The target is a peptidase C39 domain-containing protein from Sphingomonadales, possibly just one domain of it: MKTIKQKEENDCGVACVAMLANASYDEARHAVYKMGRSKLTKTKDLHEALIKLGRKPLSARRKPFGKKALSDLDTDALVFAELKDGDNSKHWMVWDTKAKTLRDPYHTKYEHRLRGYVSVE

The starting binder is a nanobody of 119 residues: QVQLQESGGGLVQAGGSLRLSCAASERTISDYNMGWYRQAPGKEREFVATISSGGSTDYADSVKGRFTISRDNAKNTVYLQMNSLKPEDTAVYYCAAVIETPRLYKQYWGQGTQVTVSS

Predicted starting complex, target first:
Amino acid sequence: MKTIKQKEENDCGVACVAMLANASYDEARHAVYKMGRSKLTKTKDLHEALIKLGRKPLSARRKPFGKKALSDLDTDALVFAELKDGDNSKHWMVWDTKAKTLRDPYHTKYEHRLRGYVSVE
Amino acid sequence: QVQLQESGGGLVQAGGSLRLSCAASERTISDYNMGWYRQAPGKEREFVATISSGGSTDYADSVKGRFTISRDNAKNTVYLQMNSLKPEDTAVYYCAAVIETPRLYKQYWGQGTQVTVSS
Repeated sequence: MKTIKQKEENDCGVACVAMLANASYDEARHAVYKMGRSKLTKTKDLHEALIKLGRKPLSARRKPFGKKALSDLDTDALVFAELKDGDNSKHWMVWDTKAKTLRDPYHTKYEHRLRGYVSVE
Repeated sequence: QVQLQESGGGLVQAGGSLRLSCAASERTISDYNMGWYRQAPGKEREFVATISSGGSTDYADSVKGRFTISRDNAKNTVYLQMNSLKPEDTAVYYCAAVIETPRLYKQYWGQGTQVTVSS
């Protein structure tokens, strides 16, 4: 899996779909938005796009981490976070379990508060 | 924030050994999961080895049985013992420190040290 950067302000979810599906940014963007404008994505939008691109998300809803850390996951995952930026800006990232790496579509100075994940086979 | 500095890289013949060190400063490493990653020219950075704060280790298949990660929290240092080196082990090796909880993931990188294995 290669890290793919987001190209717009609100398209981090598109970059995550591209990474998980081993697809181009443009293929992932079409799967998520079709021909629409970019906007912050809901879990359902990314779930449906991953299925269209041949991956198997294990649920349509995010699971909370509870006591589990990212490194306890044994699958790839969509990761939902909020930035500690004063506005709790929403952000999507990818856990690459084989590489043991959290792949971030956007470089930011703010810390992430992890909120949930969707495991992807 | 933790700062990491790798050392011990260099040129070695195939079949040889090197020991890499990663000295940490500004924070103790006792609560961090530590790791080694490597990057060859034109390739993506790849996982080599990890050691958790509790001492659990994991290795990439390509290095199992040849490389050993260890930590010395008293010296604030992590090591990578590399034995039976092969030309394909040639890369820049990076130390990584990860602090994580169920709500936090933060990763810090060193500057890297070059390892070159000649045939």

Residues are numbered sequentially along each chain, not by an antibody scheme. All the structures and binding outcomes here are computed, not measured.

The site takes in the target's F65 to S71, a loop running into a helix, along with strand and loop residues around K100 and H112. The nanobody's third binding loop, CDR3, sets E100 and P102 against the first stretch, R103 and L104 beside the target's L114 and E111, and Y105 on the target's L70, W95 and L102. The binder's framework residues Y37 and F47 gather around target K100 with D58 of CDR2, while framework E44 touches target K2. Each variant is compared with the incumbent, the best design so far.

We begin with Y105→E, replacing the binder tyrosine that rests on the target's L70, W95 and L102. Should it be adopted, the target is expected to be held far more weakly. The model finds no reliable pose, probably because a charged carboxylate is costly to bury against leucine and tryptophan and cannot cover them as a ring does.

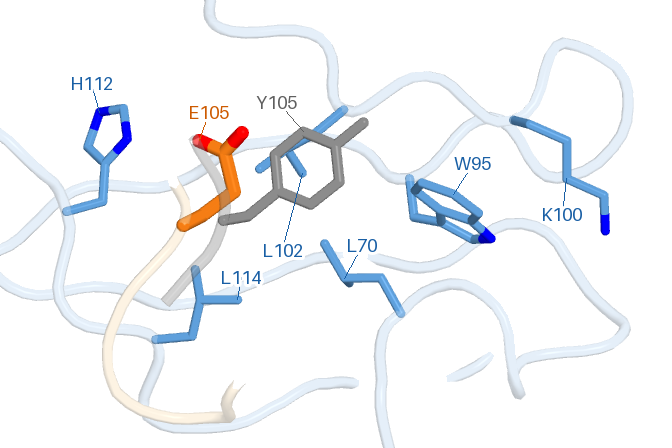
Y105→E beside target residues including L70, W95 and L102, with the old side chain gray, the new one orange and the target's residues blue. In every panel, a dashed line is a polar contact in that particular model; the discussion ignores those that don't recur across predictions.

In CDR1, N33→L replaces an asparagine that only grazes the target's S71. Introduced into the binder, it gives a predicted affinity that is severely compromised, and the complex becomes uncertain. So faint a contact does not explain the loss, though the asparagine may support the binder's own loops.

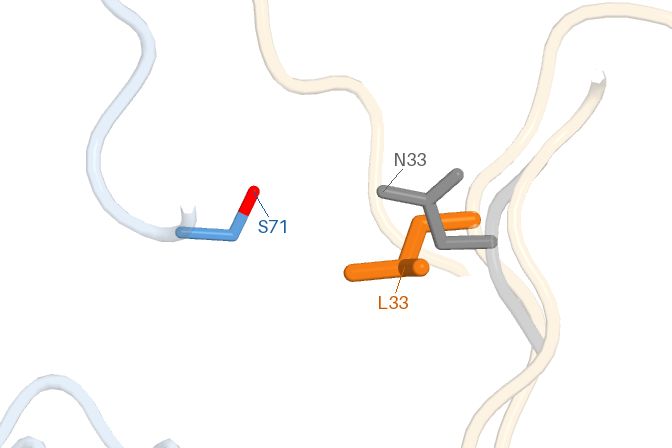
N33→L beside the target's S71.

P102→F puts an aromatic ring where the binder's proline lies against the target's G66, K67 and K68. From what the model says, it likely diminishes binding, and no dependable pose emerges. Proline is compact and restricts its own backbone, and either property could help it fit this target loop.

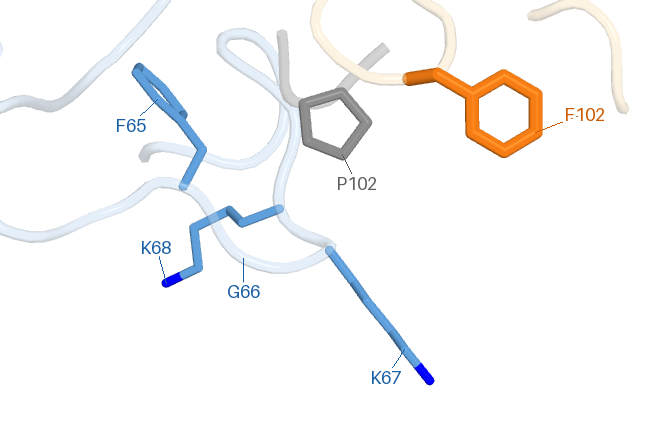
P102→F laid onto the earlier design's pose, with the target's F65 to K68.

D58→S removes the binder aspartate that leans on the target's K100 and forms a salt bridge with it. The predicted call is greatly reduced binding, with no clear placement of the nanobody. Serine is short and neutral, so it presumably offers the lysine neither an opposite charge nor much surface.

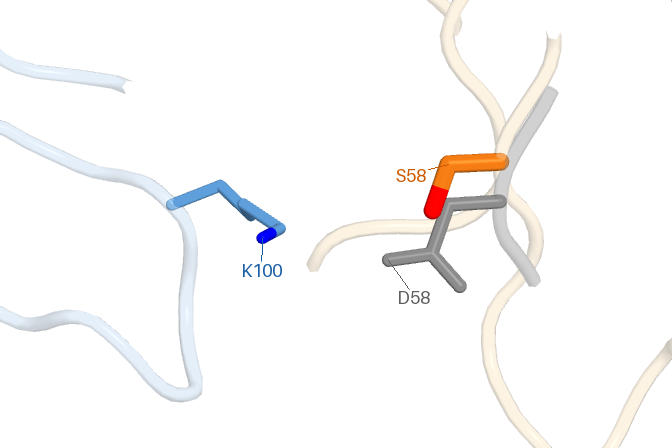
D58→S beside the target's K100.

R103→L changes a binder arginine that makes a backbone-to-backbone hydrogen bond with target L114 and sits near the similarly charged target R115. Should it be adopted, the modelled grip on the target will be weaker. The pose is too doubtful to read. Any relief from repulsion seems outweighed, perhaps because a branched leucine suits this spot poorly.

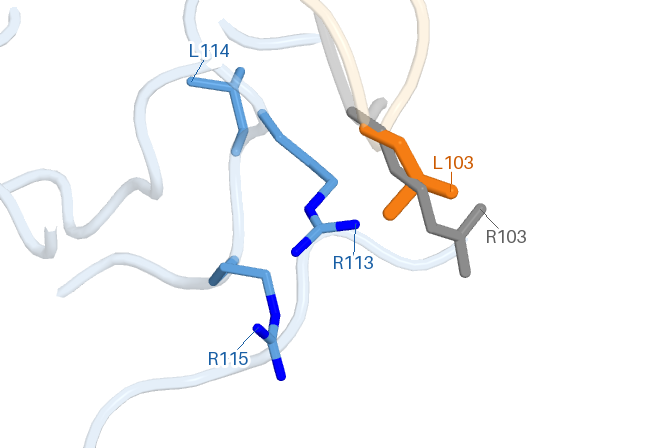
R103→L with the target's R113, L114 and R115.

Y105→F takes the hydroxyl off the binder ring that sits on the target's L70, W95 and L102. With this replacement, computed affinity improves, and F105 joins the incumbent. Phenylalanine touches the same residues, so the gain plausibly comes from sparing a polar group a greasy environment. That reading also fits the result with glutamate.

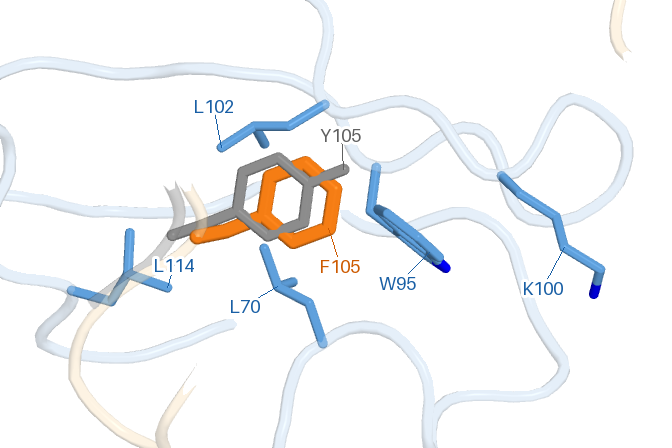
Y105→F with the target's L70, W95, K100, L102 and L114.

R103→W offers tryptophan in place of the arginine whose backbone pairs with the target's L114. According to the model, it likely has little effect on binding, so the incumbent keeps R103. The backbone hydrogen bond survives, while binder P102 loses touch with target K68. Positive charge appears dispensable here, and a long side chain with a flat end may be what arginine and tryptophan offer that leucine lacks.

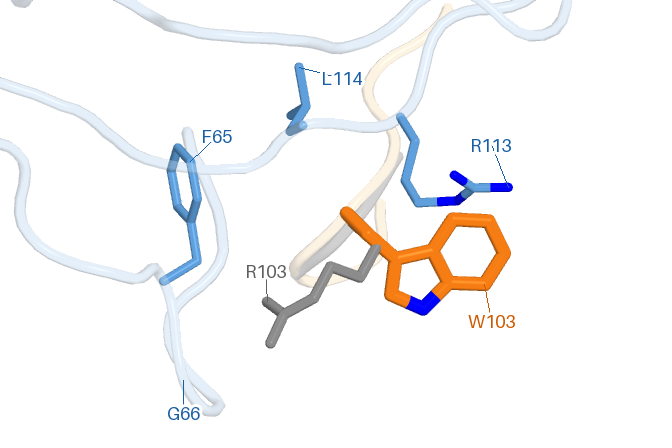
R103→W with the target's F65, G66, R113 and L114.

P102→D brings a negative charge to where proline meets the target's G66, K67 and K68. The prediction is a steep drop in binding, without a trustworthy pose. Nearby lysines do not guarantee a salt bridge, and proline's shape probably matters more than any attraction aspartate could add.

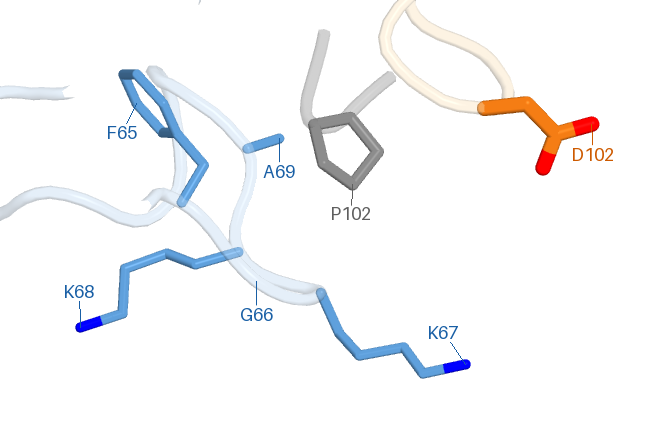
P102→D laid onto the earlier design's pose, with the target's F65 to A69.

E100→G strips away a binder glutamate that touches target A69 and hydrogen bonds to both the backbone and the side chain of target S71. Were it adopted, the target would be held far more weakly, the model predicts. No convincing complex results. Glycine has no side chain to accept those bonds, and it may loosen CDR3 as well.

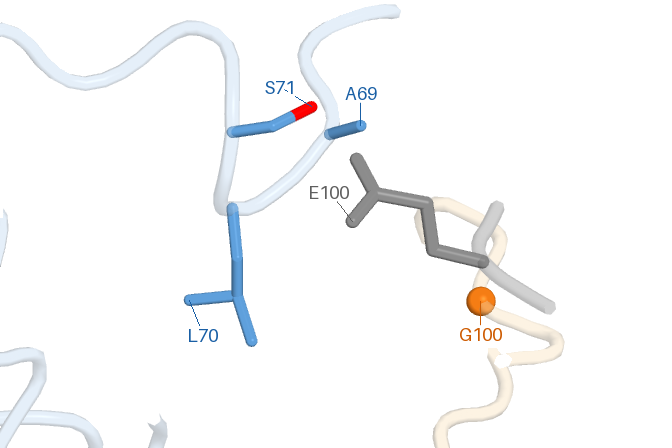
E100→G with the target's A69, L70 and S71.

T101→L enlarges a binder threonine that just brushes the target's A69. Once in the binder, it leaves predicted affinity badly compromised and the pose unresolved. The contacts give no clear reason, but a larger nonpolar side chain could disturb the loop between the binder's E100 and P102.

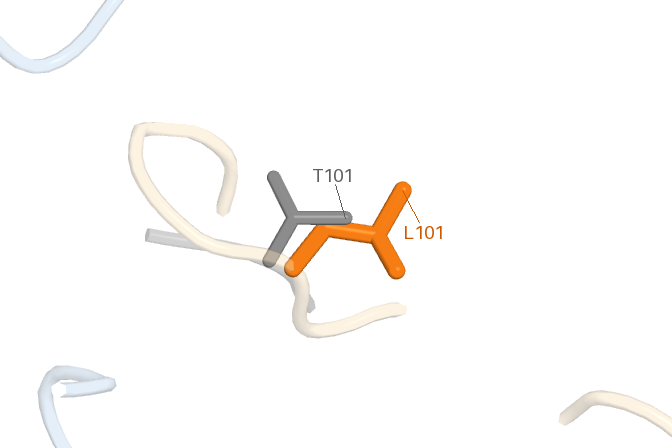
T101→L, with no target residue near enough to be drawn.

D58→Y trades the salt bridge to the target's K100 for an aromatic side chain. From what the model says, binding likely stays about the same, and the incumbent retains D58. Tyrosine lies against K100, while binder L104 gains contact with target H112, and binder F105 touches target T101 and hydrogen bonds through its backbone to H112. A broad ring along the lysine, together with those shifts, may make up for the lost charge as serine could not.

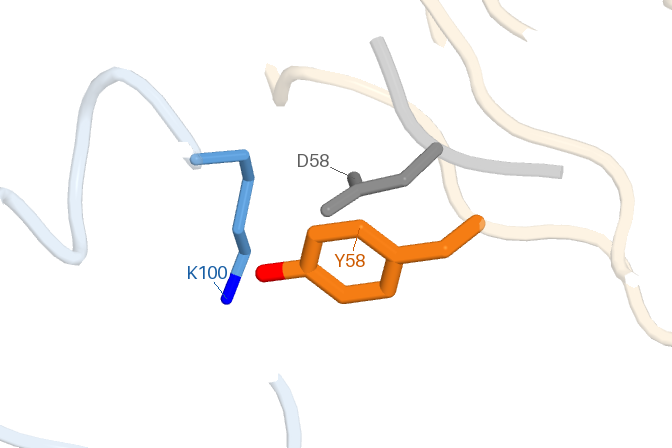
D58→Y beside the target's K100.

Q107→F replaces a binder glutamine in light contact with the target's K100 and T101. The predicted call is much weaker binding, and the model cannot settle the nanobody in place. The slight contacts leave the cause open. A rigid ring may crowd the target strand, and it lacks glutamine's ability to hydrogen bond.

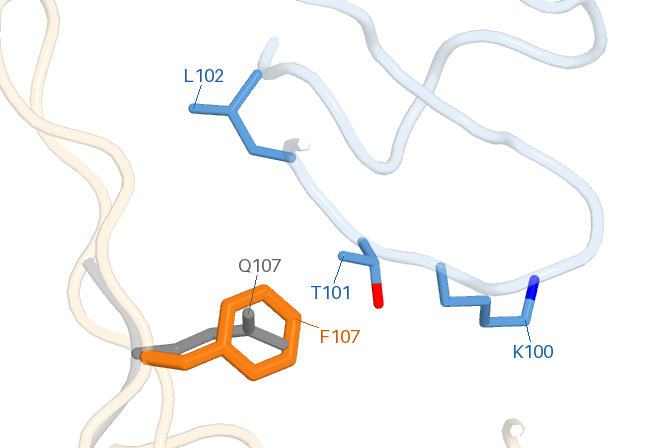
Q107→F laid onto the earlier design's pose, with the target's K100, T101 and L102.

P102→G removes the proline ring from beside the target's G66, K67 and K68. Should it be adopted, a far looser hold on the target is expected. There is no reliable pose to inspect. With large, charged and minimal residues all falling short, the likeliest reading is that proline both shapes CDR3 and fits the target loop closely.

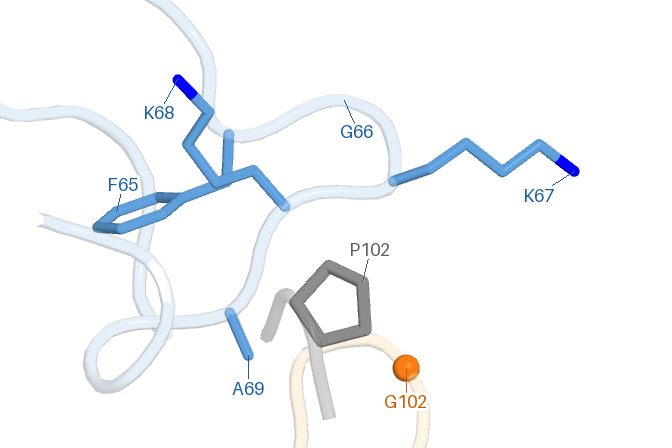
P102→G laid onto the earlier design's pose, with the target's F65 to A69.

E100→Y puts tyrosine in place of the glutamate that meets target A69 and hydrogen bonds to target S71. Introduced into the binder, it gives a far lower computed affinity and an uncertain complex. A hydroxyl on a bulky ring is probably a poor substitute for a carboxylate at the start of this target helix.

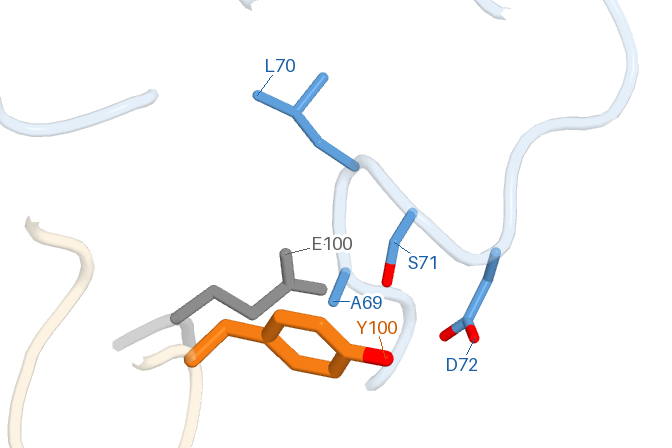
E100→Y laid onto the earlier design's pose, with the target's A69 to D72.

T101→I keeps the branched shape of the threonine that skims target A69, but swaps its hydroxyl for a larger nonpolar group. The model suggests that this sharply diminishes binding, and it offers no firm pose. Branching alone seems insufficient. As with leucine, the added bulk or the missing hydroxyl could be responsible.

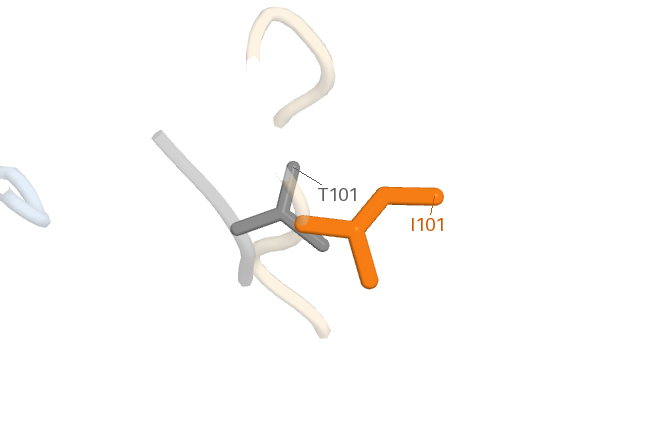
T101→I, with no target residue close enough to show.

K106→L replaces a binder lysine that has no consistent contact with the target. The predicted call is enhanced binding, and L106 enters the incumbent alongside F105. The leucine itself only grazes target H112, but its neighbours shift: L104 picks up target E111 and H112, and F105 reaches target T101, although P102 lets go of target G66. The benefit looks indirect, perhaps from seating this part of CDR3 better.

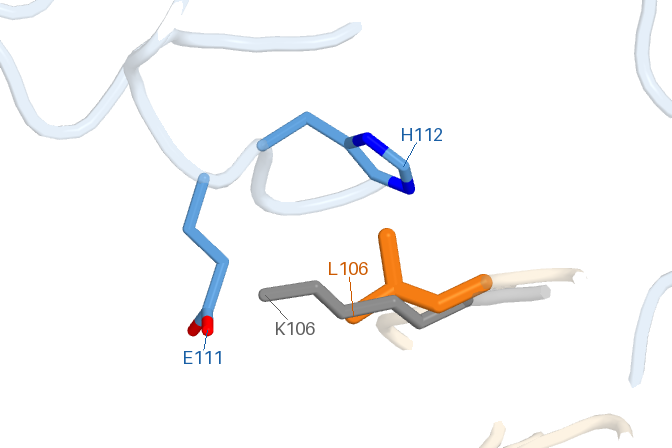
K106→L with the target's E111 and H112.

L104→D puts an acid where the binder's leucine now rests against the target's E111 and H112. If it is adopted, the target is predicted to be held far more weakly. The model loses its confidence in the pose. Aspartate offers less nonpolar surface and would bring a negative charge close to E111, both plausible penalties.

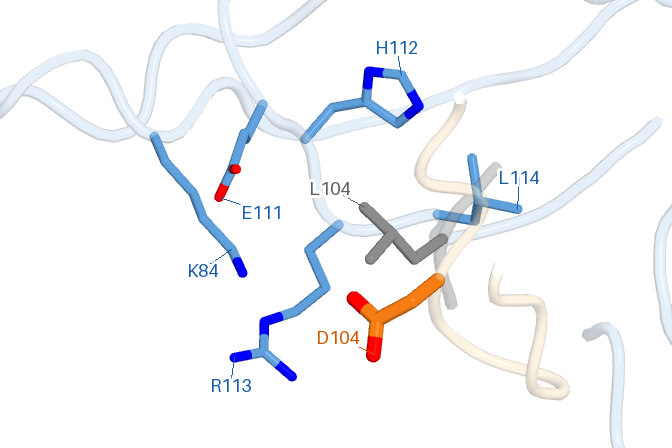
L104→D with the target's K84 and E111 to L114.

T101→A shrinks the binder threonine at the edge of target A69. Built into the incumbent, it gives a reduced predicted affinity. Alanine makes no lasting contact with the target, binder P102 and F105 part from target K68 and T101 respectively, and binder Q107 loses a hydrogen bond it makes to target T101 in the incumbent. These scattered losses suggest that the binder's threonine organizes CDR3, which would also fit the leucine and isoleucine results.

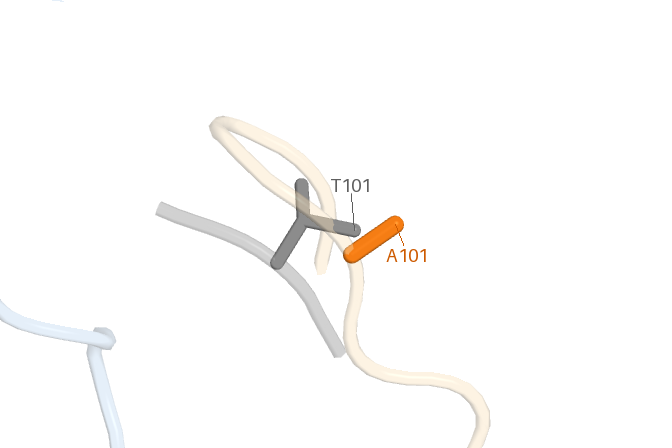
T101→A, with no target residue within drawing range.

E100→D shortens a glutamate that, in the incumbent, touches the target's A69 and S71 and hydrogen bonds to the backbone of L70 and S71 and to the S71 side chain. From what the model says, it likely enhances binding, and D100 is carried forward. Aspartate keeps the bonds to the L70 backbone and the S71 side chain but gives up the rest, and binder R103 stops leaning on target R113. The contacts alone do not explain the gain. Possibly a shorter acid sacrifices less freedom when it is fixed in place.

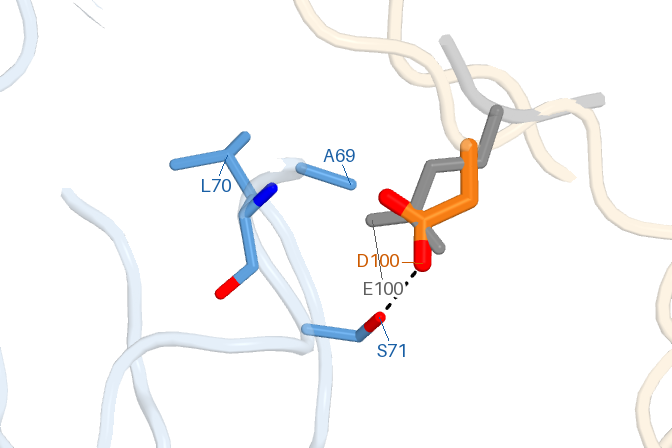
E100→D with the target's A69, L70 and S71.

The best design overall carries E100→D, Y105→F and K106→L. Its interface is modelled with confidence, and it is predicted to bind far better than the start: QVQLQESGGGLVQAGGSLRLSCAASERTISDYNMGWYRQAPGKEREFVATISSGGSTDYADSVKGRFTISRDNAKNTVYLQMNSLKPEDTAVYYCAAVIDTPRLFLQYWGQGTQVTVSS

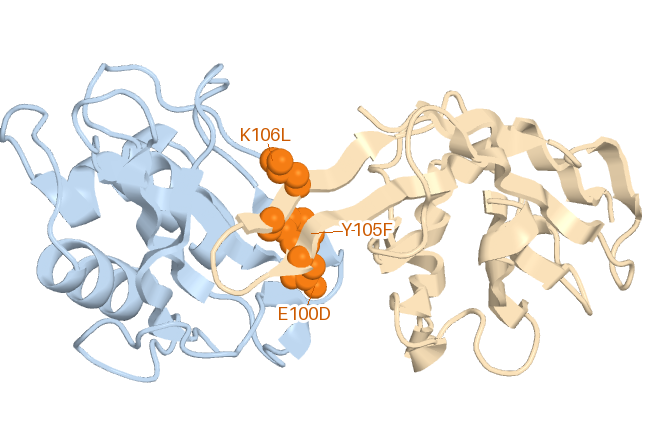
The whole final complex, with the target pale blue, the binder pale orange and the side chains that differ from the start as orange spheres.

For this target, the predictions favor a nonpolar ring at binder position 105, covering the target's L70, W95, T101 and L102, with phenylalanine ahead of tyrosine. They favor leucine on either side, at 104 against target E111 and H112 and at 106 in an apparently supporting role. Toward the target's loop and helix, they prefer an acid at 100, ideally aspartate, to hydrogen bond with target L70 and S71, followed by threonine at 101 and proline at 102. At 103 the backbone pairs with target L114, and arginine or tryptophan serves about equally.

Around the target's K100, the predictions favor aspartate or tyrosine at binder position 58, supplying charge or a broad surface, and glutamine at 107, which ends up hydrogen bonding to the K100 backbone and to target T101. The binder's Y37, E44 and F47 also sit in the interface but are untested. The binder replacements to avoid are acids at 102, 104 or 105, glycine or an aromatic ring at 100 or 102, serine at 58 and leucine at 103. The same goes for nonpolar swaps at N33, T101 and Q107, where the predictions favor the original polar residues even when their contact with the target looks slight.